User: The target is a DUF4398 domain-containing protein from Pseudomonadaceae.

Target sequence: MSMNTFKSPLTRFQLPKFAAVALGGVLIAGCAGNPPTEQFALTESAVRSAVSAEATEYSAVEMRAAQEKWKQAEMEMQEKNYEQARMLAEQAEMDARVAERKARAAKTQRAVEDAKKGIQELREEGMRGTQ

Starting binder: GPNPSELSKEEKQILKEAIAEELAKLITKNFDKLKDLVKSNDEDDKKKARAILEILDVLIDAQEKVAAA

In silico complex, binder last:
């Protein structure tokens, strides 16, 4: 087996082939697009706001959905799948914003219920006083 | 008299509760609209969902201020 002699002609012929393959590989890699840095910043902010609103307690289902999609978006970002990462991050932002609003609404509803109780107690005291 | 009259403590509480209940109805209605829109991949549905989230922010902010006063 005389692989060394065979190498010389194949080496010269193979250089253009390797260059073409390398250029083809570069072209494929160049289709990855731009990292979704702005969307990731928006999603991070929305997740923080949801945590601050206590969505982990008051909107657990929506908060979990947001955090799971956010984690998936970060994995896609590491894989340089930027379109998928952007889509998942946008969905995570949406879920986090829903979670934040639900948490705030739930806490405020409790305050409204307490106010109704206070009015009912005042009316009962007033009725006794007029008796 | 023409004195600016202050509502009694009880009257203020009744007004707050009534306003907060009306806001709660609007908030619930908007969450119901949002339910299917957030799951959609359609661009028009996503735009509607974002608009509803802005409406909810305004309504909940108003309810929080009424409840705190």
């Amino acid at each position: 087996m005389s692989m060394n002699t065979f190498k010389s002609p194949l080496t010269r012929f193979q250089l253009p082939k390797f260059a073409a393959v390398a250029l083809g590989g570069v072209l494929i890699a160049g289709c990855a697009g731009n990292p979704p840095t702005e969307q990731f910043a928006l999603t991070e902010s929305a997740v923080r706001s949801a945590v601050s609103a206590e969505a982990t307690e008051y909107s657990a289902v929506e908060m979990r959905a947001a955090q799971e999609k956010w984690k998936q978006a970060e994995m896609e970002m590491q894989e340089k799948n930027y379109e998928q990462a952007r889509m998942l991050a946008e969905q995570a932002e949406m879920d986090a914003r829903v979670a934040e609003r639900k948490a705030r609404a739930a806490k405020t509803q409790r305050a409204v219920e307490d106010a109704k109780k206070g009015i009912q107690e005042l009316r009962e005291e007033g009725m006794r006083g007029t008796q | 008299g023409p004195n600016p009259s202050e509502l009694s403590k009880e009257e203020k509480q009744i007004l707050k509760e009534a306003i907060a209940e009306e806001l709660a109805k609007l908030i619930t209605k908007n969450f119901d609209k949002l339910k299917d829109l957030v799951k959609s991949n359609d661009e028009d549905d996503k735009k509607k969902a974002r608009a509803i989230l802005e409406i909810l922010d305004v309504l909940i902010d108003a309810q929080e201020k009424v409840a705190a006063a």

Advisor: Every structure and binding effect discussed here is a prediction, with no measurement behind it.

User: What happens when the binder takes p.Gln13Phe and p.Asp57Trp together?

Advisor: Gln13 rests on target Ile119, while Asp57 lies against target Arg101 and forms a salt bridge with Arg104. The variant is expected to be a much weaker binder. The pose shifts, Trp57 lands on Ile119, Phe13 finds no stable partner, and binder Glu21 loses its bridge to target Lys116. Removing an acid beside two arginines may hurt, but the edits cannot be judged separately.

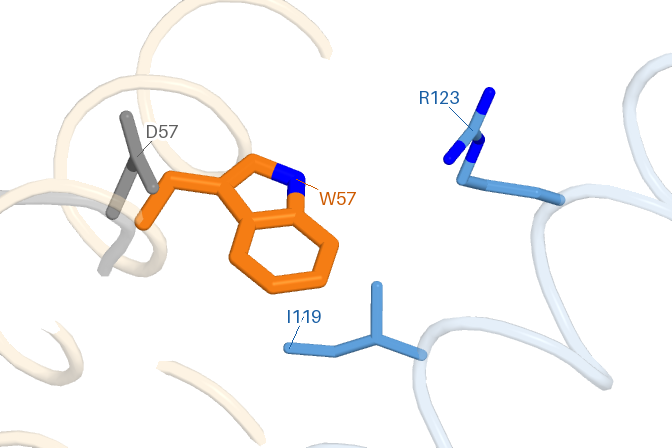
Close-up of p.Asp57Trp with the old binder overlaid on the new pose, showing the old side chain in gray, the new in orange, and target Ile119 and Arg123 in blue. Throughout, dashed lines are the polar contacts of just the one model drawn; the text goes by what most predictions agree on, which may be fewer bonds.

User: What about p.Gln63His?

Advisor: Gln63, in the binder's second helix, packs against target Thr108. Predicted affinity falls sharply. The binder docks differently, with His63 on target Val112, so the ring may fit the original arrangement poorly.

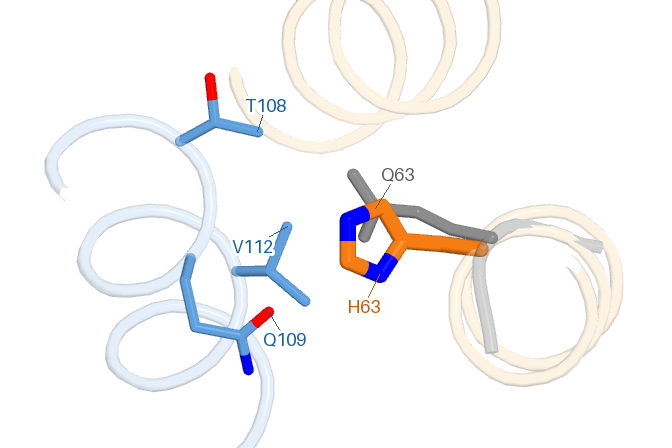
The p.Gln63His edit near target Thr108, Gln109 and Val112, with the old binder overlaid on the new pose.

User: And p.Ile27Met?

Advisor: Ile27, in the first helix, only grazes target Ala105. The edit is predicted to be deleterious. Met27 remains marginal, and although binder Phe31 and Gln63 gain packing, the bridges from Glu21 to target Lys116 and from Arg50 to target Glu90 disappear. The cost is probably indirect.

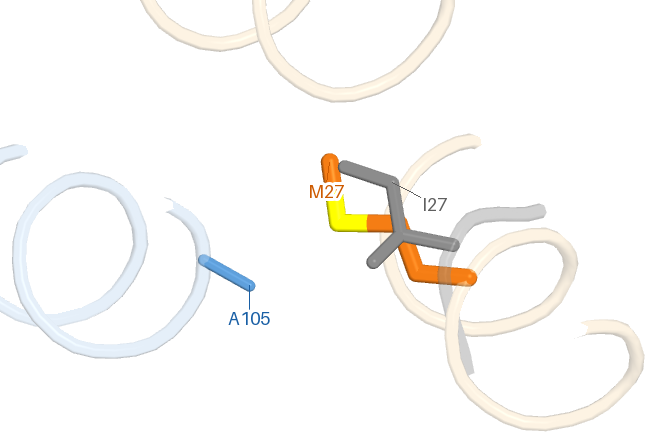
The p.Ile27Met edit beside target Ala105.

User: How does p.Ile14Met fare?

Advisor: Ile14 packs on target Ile119. Predicted binding is reduced. Met14 lies against target Arg123 instead, perhaps a poor trade for a hydrophobic partner.

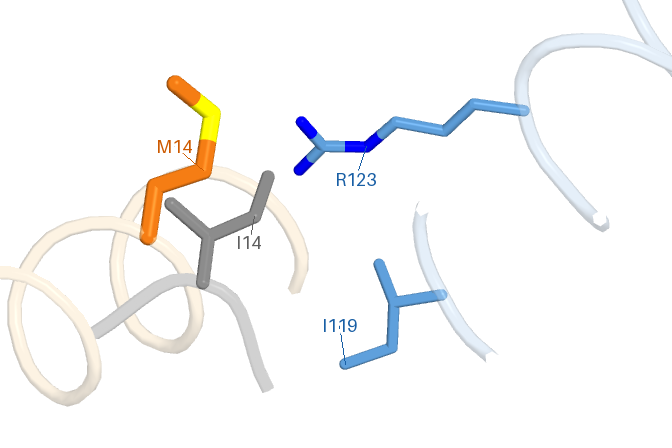
The p.Ile14Met edit with target Ile119 and Arg123.

User: What of p.Leu34Ile with p.Leu56Phe?

Advisor: These binder leucines just brush target Val98 and Arg101, respectively. The pair is strongly disfavored by the calculation. No reliable pose emerges, and such light contacts do not explain why. Disturbed packing between the binder's helices is one possibility.

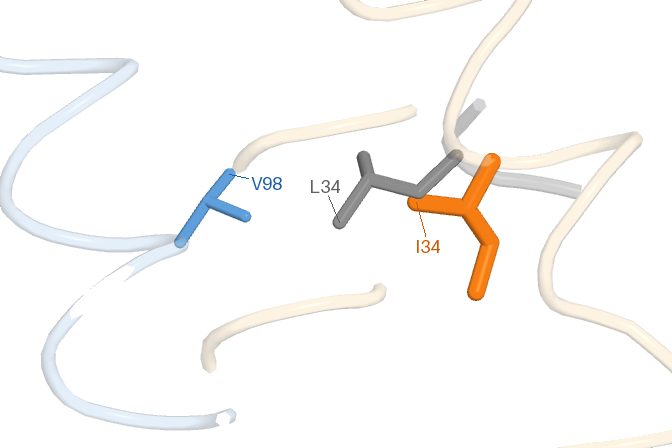
The p.Leu34Ile edit near target Val98, with the variant placed on the baseline pose.

User: What does p.Glu17Ile do?

Advisor: Glu17, in the first helix, packs against target Lys116 and Ile119 without making a salt bridge. Predicted affinity rises, and this variant becomes the baseline. Ile17 keeps both contacts and adds target Ala115. Those residues, counting the lysine's carbon chain, offer a nonpolar patch that likely suits isoleucine better than an acid.

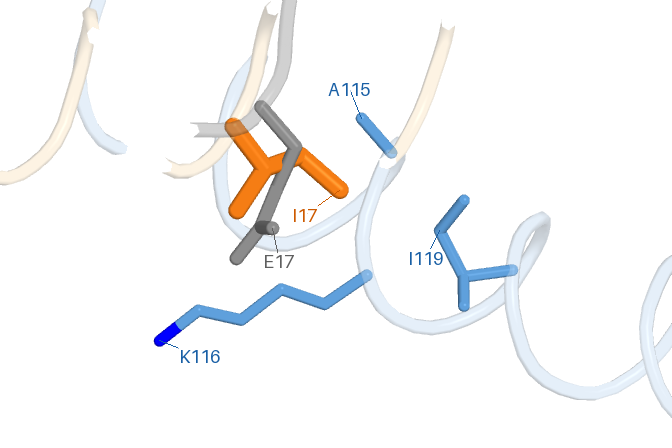
The p.Glu17Ile edit with target Ala115, Lys116 and Ile119.

User: Suppose that baseline takes p.Lys12Arg and p.Glu21Asp.

Advisor: Lys12 has no lasting contact with the target, whereas Glu21 both packs on target Lys116 and pairs with its charge. Predicted binding is greatly reduced. Arg12 also finds no partner, and Asp21 keeps the bridge but loses the packing, while binder Ala49 gains contact with target Met94. The shorter acid may be responsible, though neither edit appears alone.

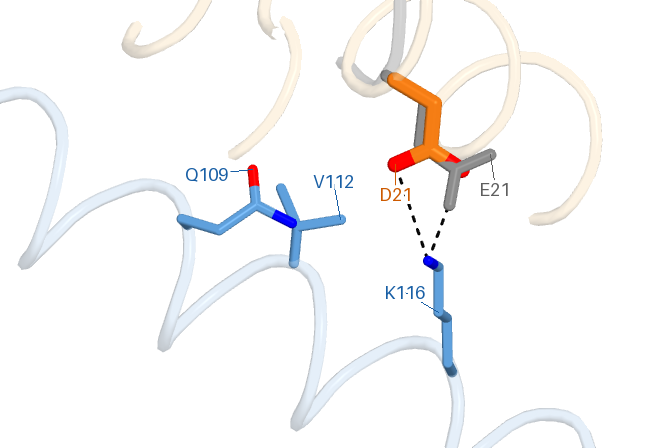
The p.Glu21Asp edit with target Gln109, Val112 and Lys116.

User: How about p.Gln13Glu with p.Gln63Arg?

Advisor: In the baseline, these glutamines sit on target Ile119 and Thr108, respectively. This is expected to be a far weaker binder. Its pose is too uncertain to read contacts from or to blame either edit.

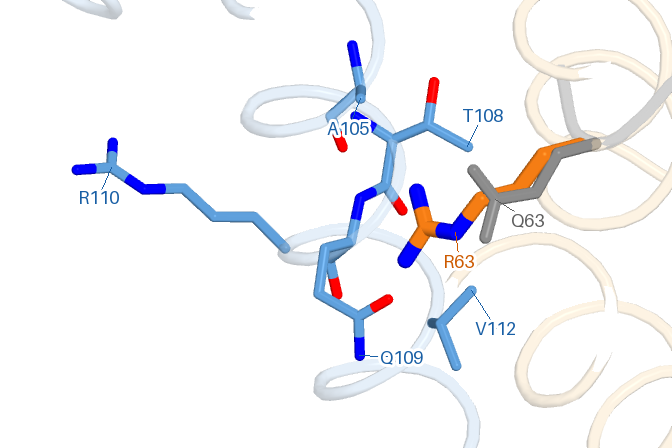
The p.Gln63Arg edit near target Ala105, Thr108, Gln109 and Val112, with the double variant placed on the baseline pose.

User: And p.Gln63Arg by itself?

Advisor: Only the glutamine on target Thr108 changes, leaving binder Gln13 intact. Predicted affinity again drops steeply, with no trustworthy pose. Arg63 is thus enough to cause a large loss on this baseline, for reasons the contacts cannot show.

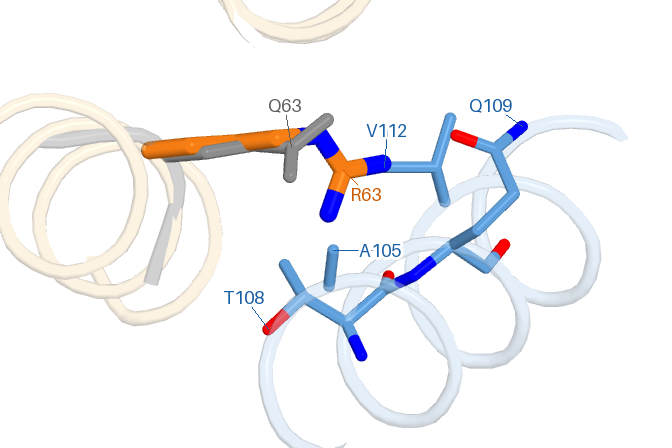
The lone p.Gln63Arg edit near target Ala105, Thr108, Gln109 and Val112, placed on the baseline pose.

User: What happens with p.Arg50Lys?

Advisor: Binder Arg50 bridges to target Glu90 and Glu93 and packs on Met94, despite the like charge of nearby Arg97. The edit is predicted to be strongly deleterious. Lys50 makes neither bridge and hardly reaches Met94. Charge alone seems insufficient, as arginine's longer reach and broad guanidinium group probably let it engage both acids.

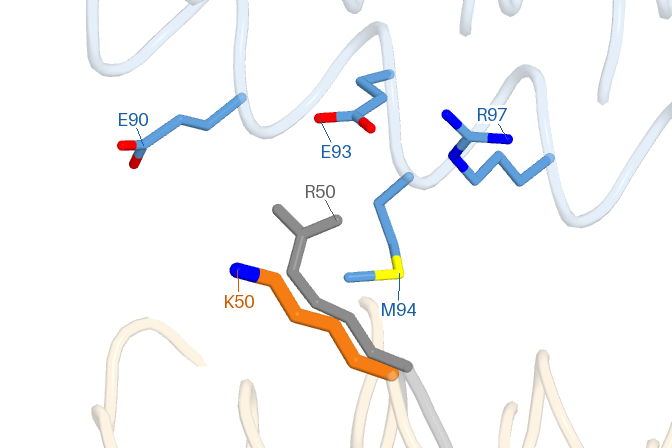
The p.Arg50Lys edit with target Glu90, Glu93, Met94 and Arg97.

User: What about p.Gln63Arg together with p.Ala67Val?

Advisor: Gln63 packs on target Thr108, which Ala67, a helical turn away, only skims. Predicted binding is improved, and both edits join Ile17 in the baseline. Val67 packs on Thr108. Arg63 lies against Thr108 and Gln109 and hydrogen bonds to Gln109 and the backbone of target Ala105, while binder Leu53 gains packing on target Arg101. Since Arg63 alone is disfavored, valine makes the difference, perhaps by steadying the helix end so arginine can settle. Valine's effect alone is unknown.

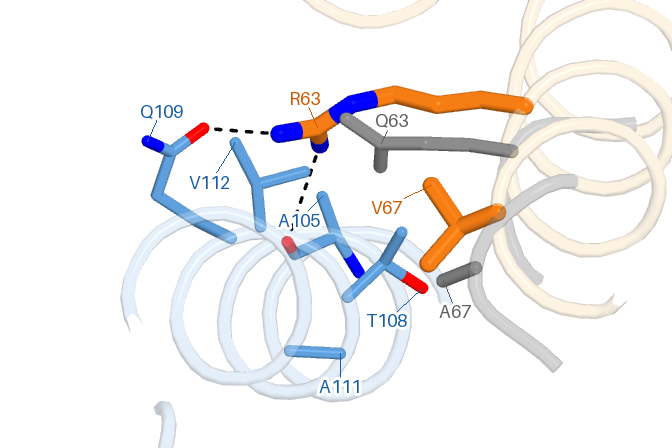
The p.Gln63Arg and p.Ala67Val edits with target Ala105, Thr108, Gln109, Ala111 and Val112.

User: What does p.Leu53Gly do to that baseline?

Advisor: Binder Leu53 nestles among target Met94, Arg97, Val98 and Arg101, with a backbone hydrogen bond to the last. The calculation heavily disfavors the edit. Gly53 holds no stable contact, the pose moves, and binder Arg50 loses target Glu93 and Met94. Glycine likely removes a hydrophobic anchor and may also loosen the helix.

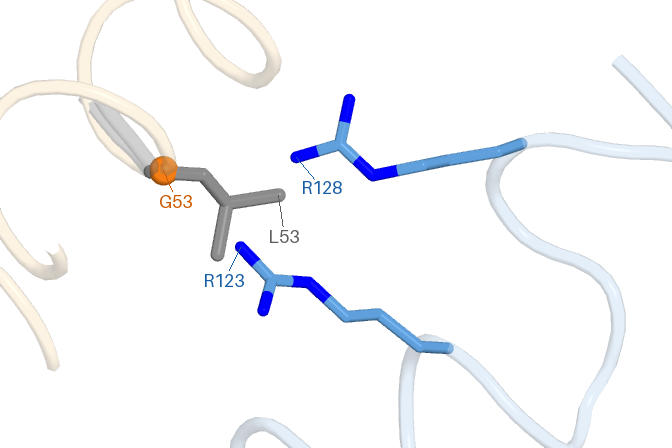
The p.Leu53Gly edit with target Arg123 and Arg128, with the old binder overlaid on the new pose.

User: And p.Glu10Arg with p.Glu64Trp?

Advisor: Glu10 forms a salt bridge with target Arg123, and Glu64 both bridges to and packs on target Arg104. Predicted affinity falls a long way. Arg10 has no steady partner, and Trp64 packs on target Thr108. Binder Val67 moves from Thr108 to Val112, and Arg63 loses its bond to the Ala105 backbone. Giving up two charge pairs is a plausible cause, though each edit's share is unclear.

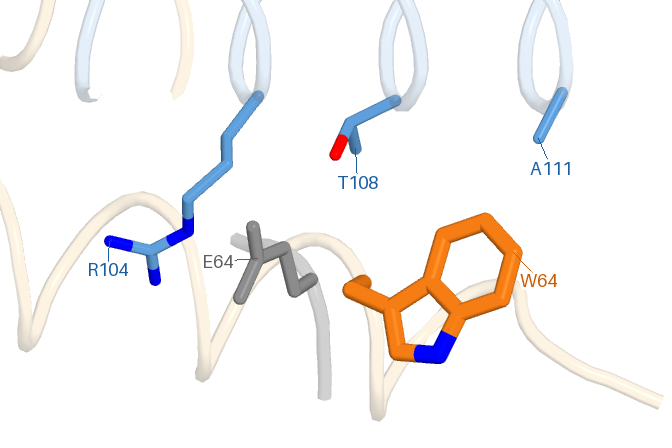
The p.Glu64Trp edit with target Arg104, Thr108 and Ala111.

User: How does p.Arg63Phe compare?

Advisor: Arg63 packs on target Thr108 and Gln109 and hydrogen bonds to Ala105 and Gln109. The edit is predicted to be neutral, so the baseline keeps arginine. Phe63 gives up those bonds but packs on Thr108 and Val112, and binder Ile17 regains contact with target Ile119. With Val67 present, nonpolar packing can apparently stand in for the hydrogen bonds.

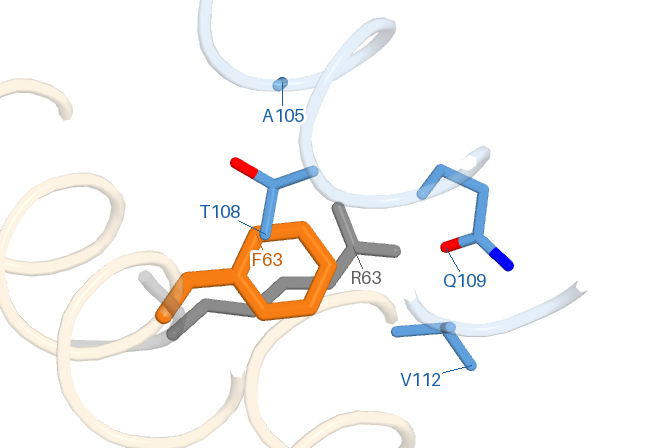
The p.Arg63Phe edit with target Ala105, Thr108, Gln109 and Val112.

User: What about p.Ile14Phe?

Advisor: In the current baseline, Ile14 only brushes target Ile119 and Arg123. Predicted binding is essentially unchanged, and the edit is not kept. Phe14 merely grazes Ile119, so the extra bulk seems to find little use.

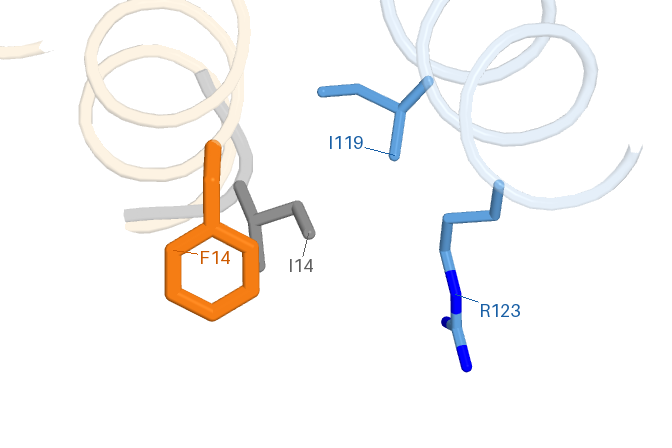
The p.Ile14Phe edit with target Ile119 and Arg123.

User: And p.Ile14Val with p.Ala24Val?

Advisor: Ile14 has those same light contacts, and Ala24 sits at the fringe of target Gln109. The calculation neither favors nor disfavors the pair, and the baseline stays. Val14 packs on Ile119 while Val24 remains marginal, suggesting both positions are peripheral here.

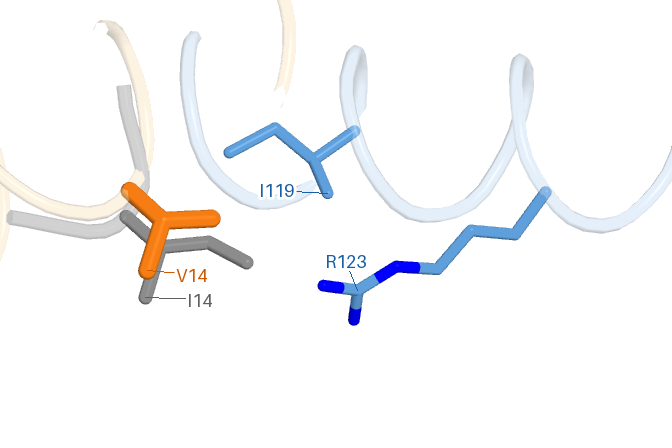
The p.Ile14Val edit with target Ile119 and Arg123.

User: Which design comes out best overall?

Advisor: It carries p.Glu17Ile, p.Gln63Arg and p.Ala67Val. It is expected to be a much stronger binder than the start, and its interface is modelled with confidence.

Final binder: GPNPSELSKEEKQILKIAIAEELAKLITKNFDKLKDLVKSNDEDDKKKARAILEILDVLIDAREKVVAA

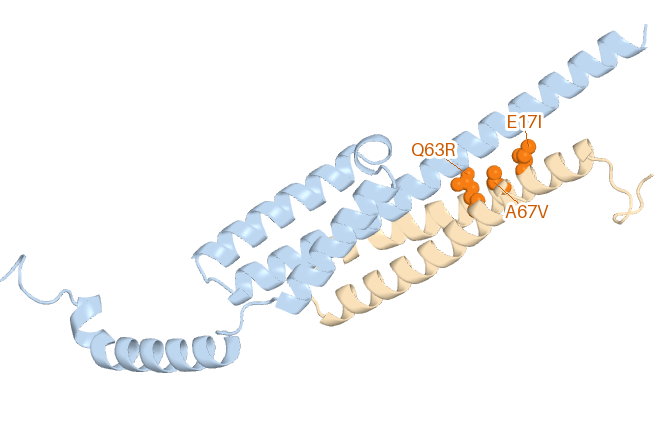
The final complex, with the target in pale blue, the binder in pale orange and the changed side chains as orange spheres.

User: What does this target want from a binder?

Advisor: The predictions favor nonpolar anchors and well-matched charges along the target's helical face. Binder position 53 wants a hydrophobic side chain such as leucine against target Met94 and Val98, and position 50 wants arginine for Glu90 and Glu93. Binder Phe31 and Ile60 also pack around target Arg101, though neither is varied. Isoleucine is favored at binder position 17, against target Ala115 and Lys116. So is valine at 67, on Thr108, paired with arginine or phenylalanine at 63.

Binder acids at 10, 21, 57 and 64 pair with target Arg123, Lys116 and Arg104 and appear worth keeping, although that evidence comes from double edits. The predictions argue against lysine at 50, glycine at 53, and histidine or arginine at 63 while 67 is alanine. Methionine at 14 or 27 is disfavored in the starting design, and even conservative edits at lightly touching positions cannot be assumed harmless.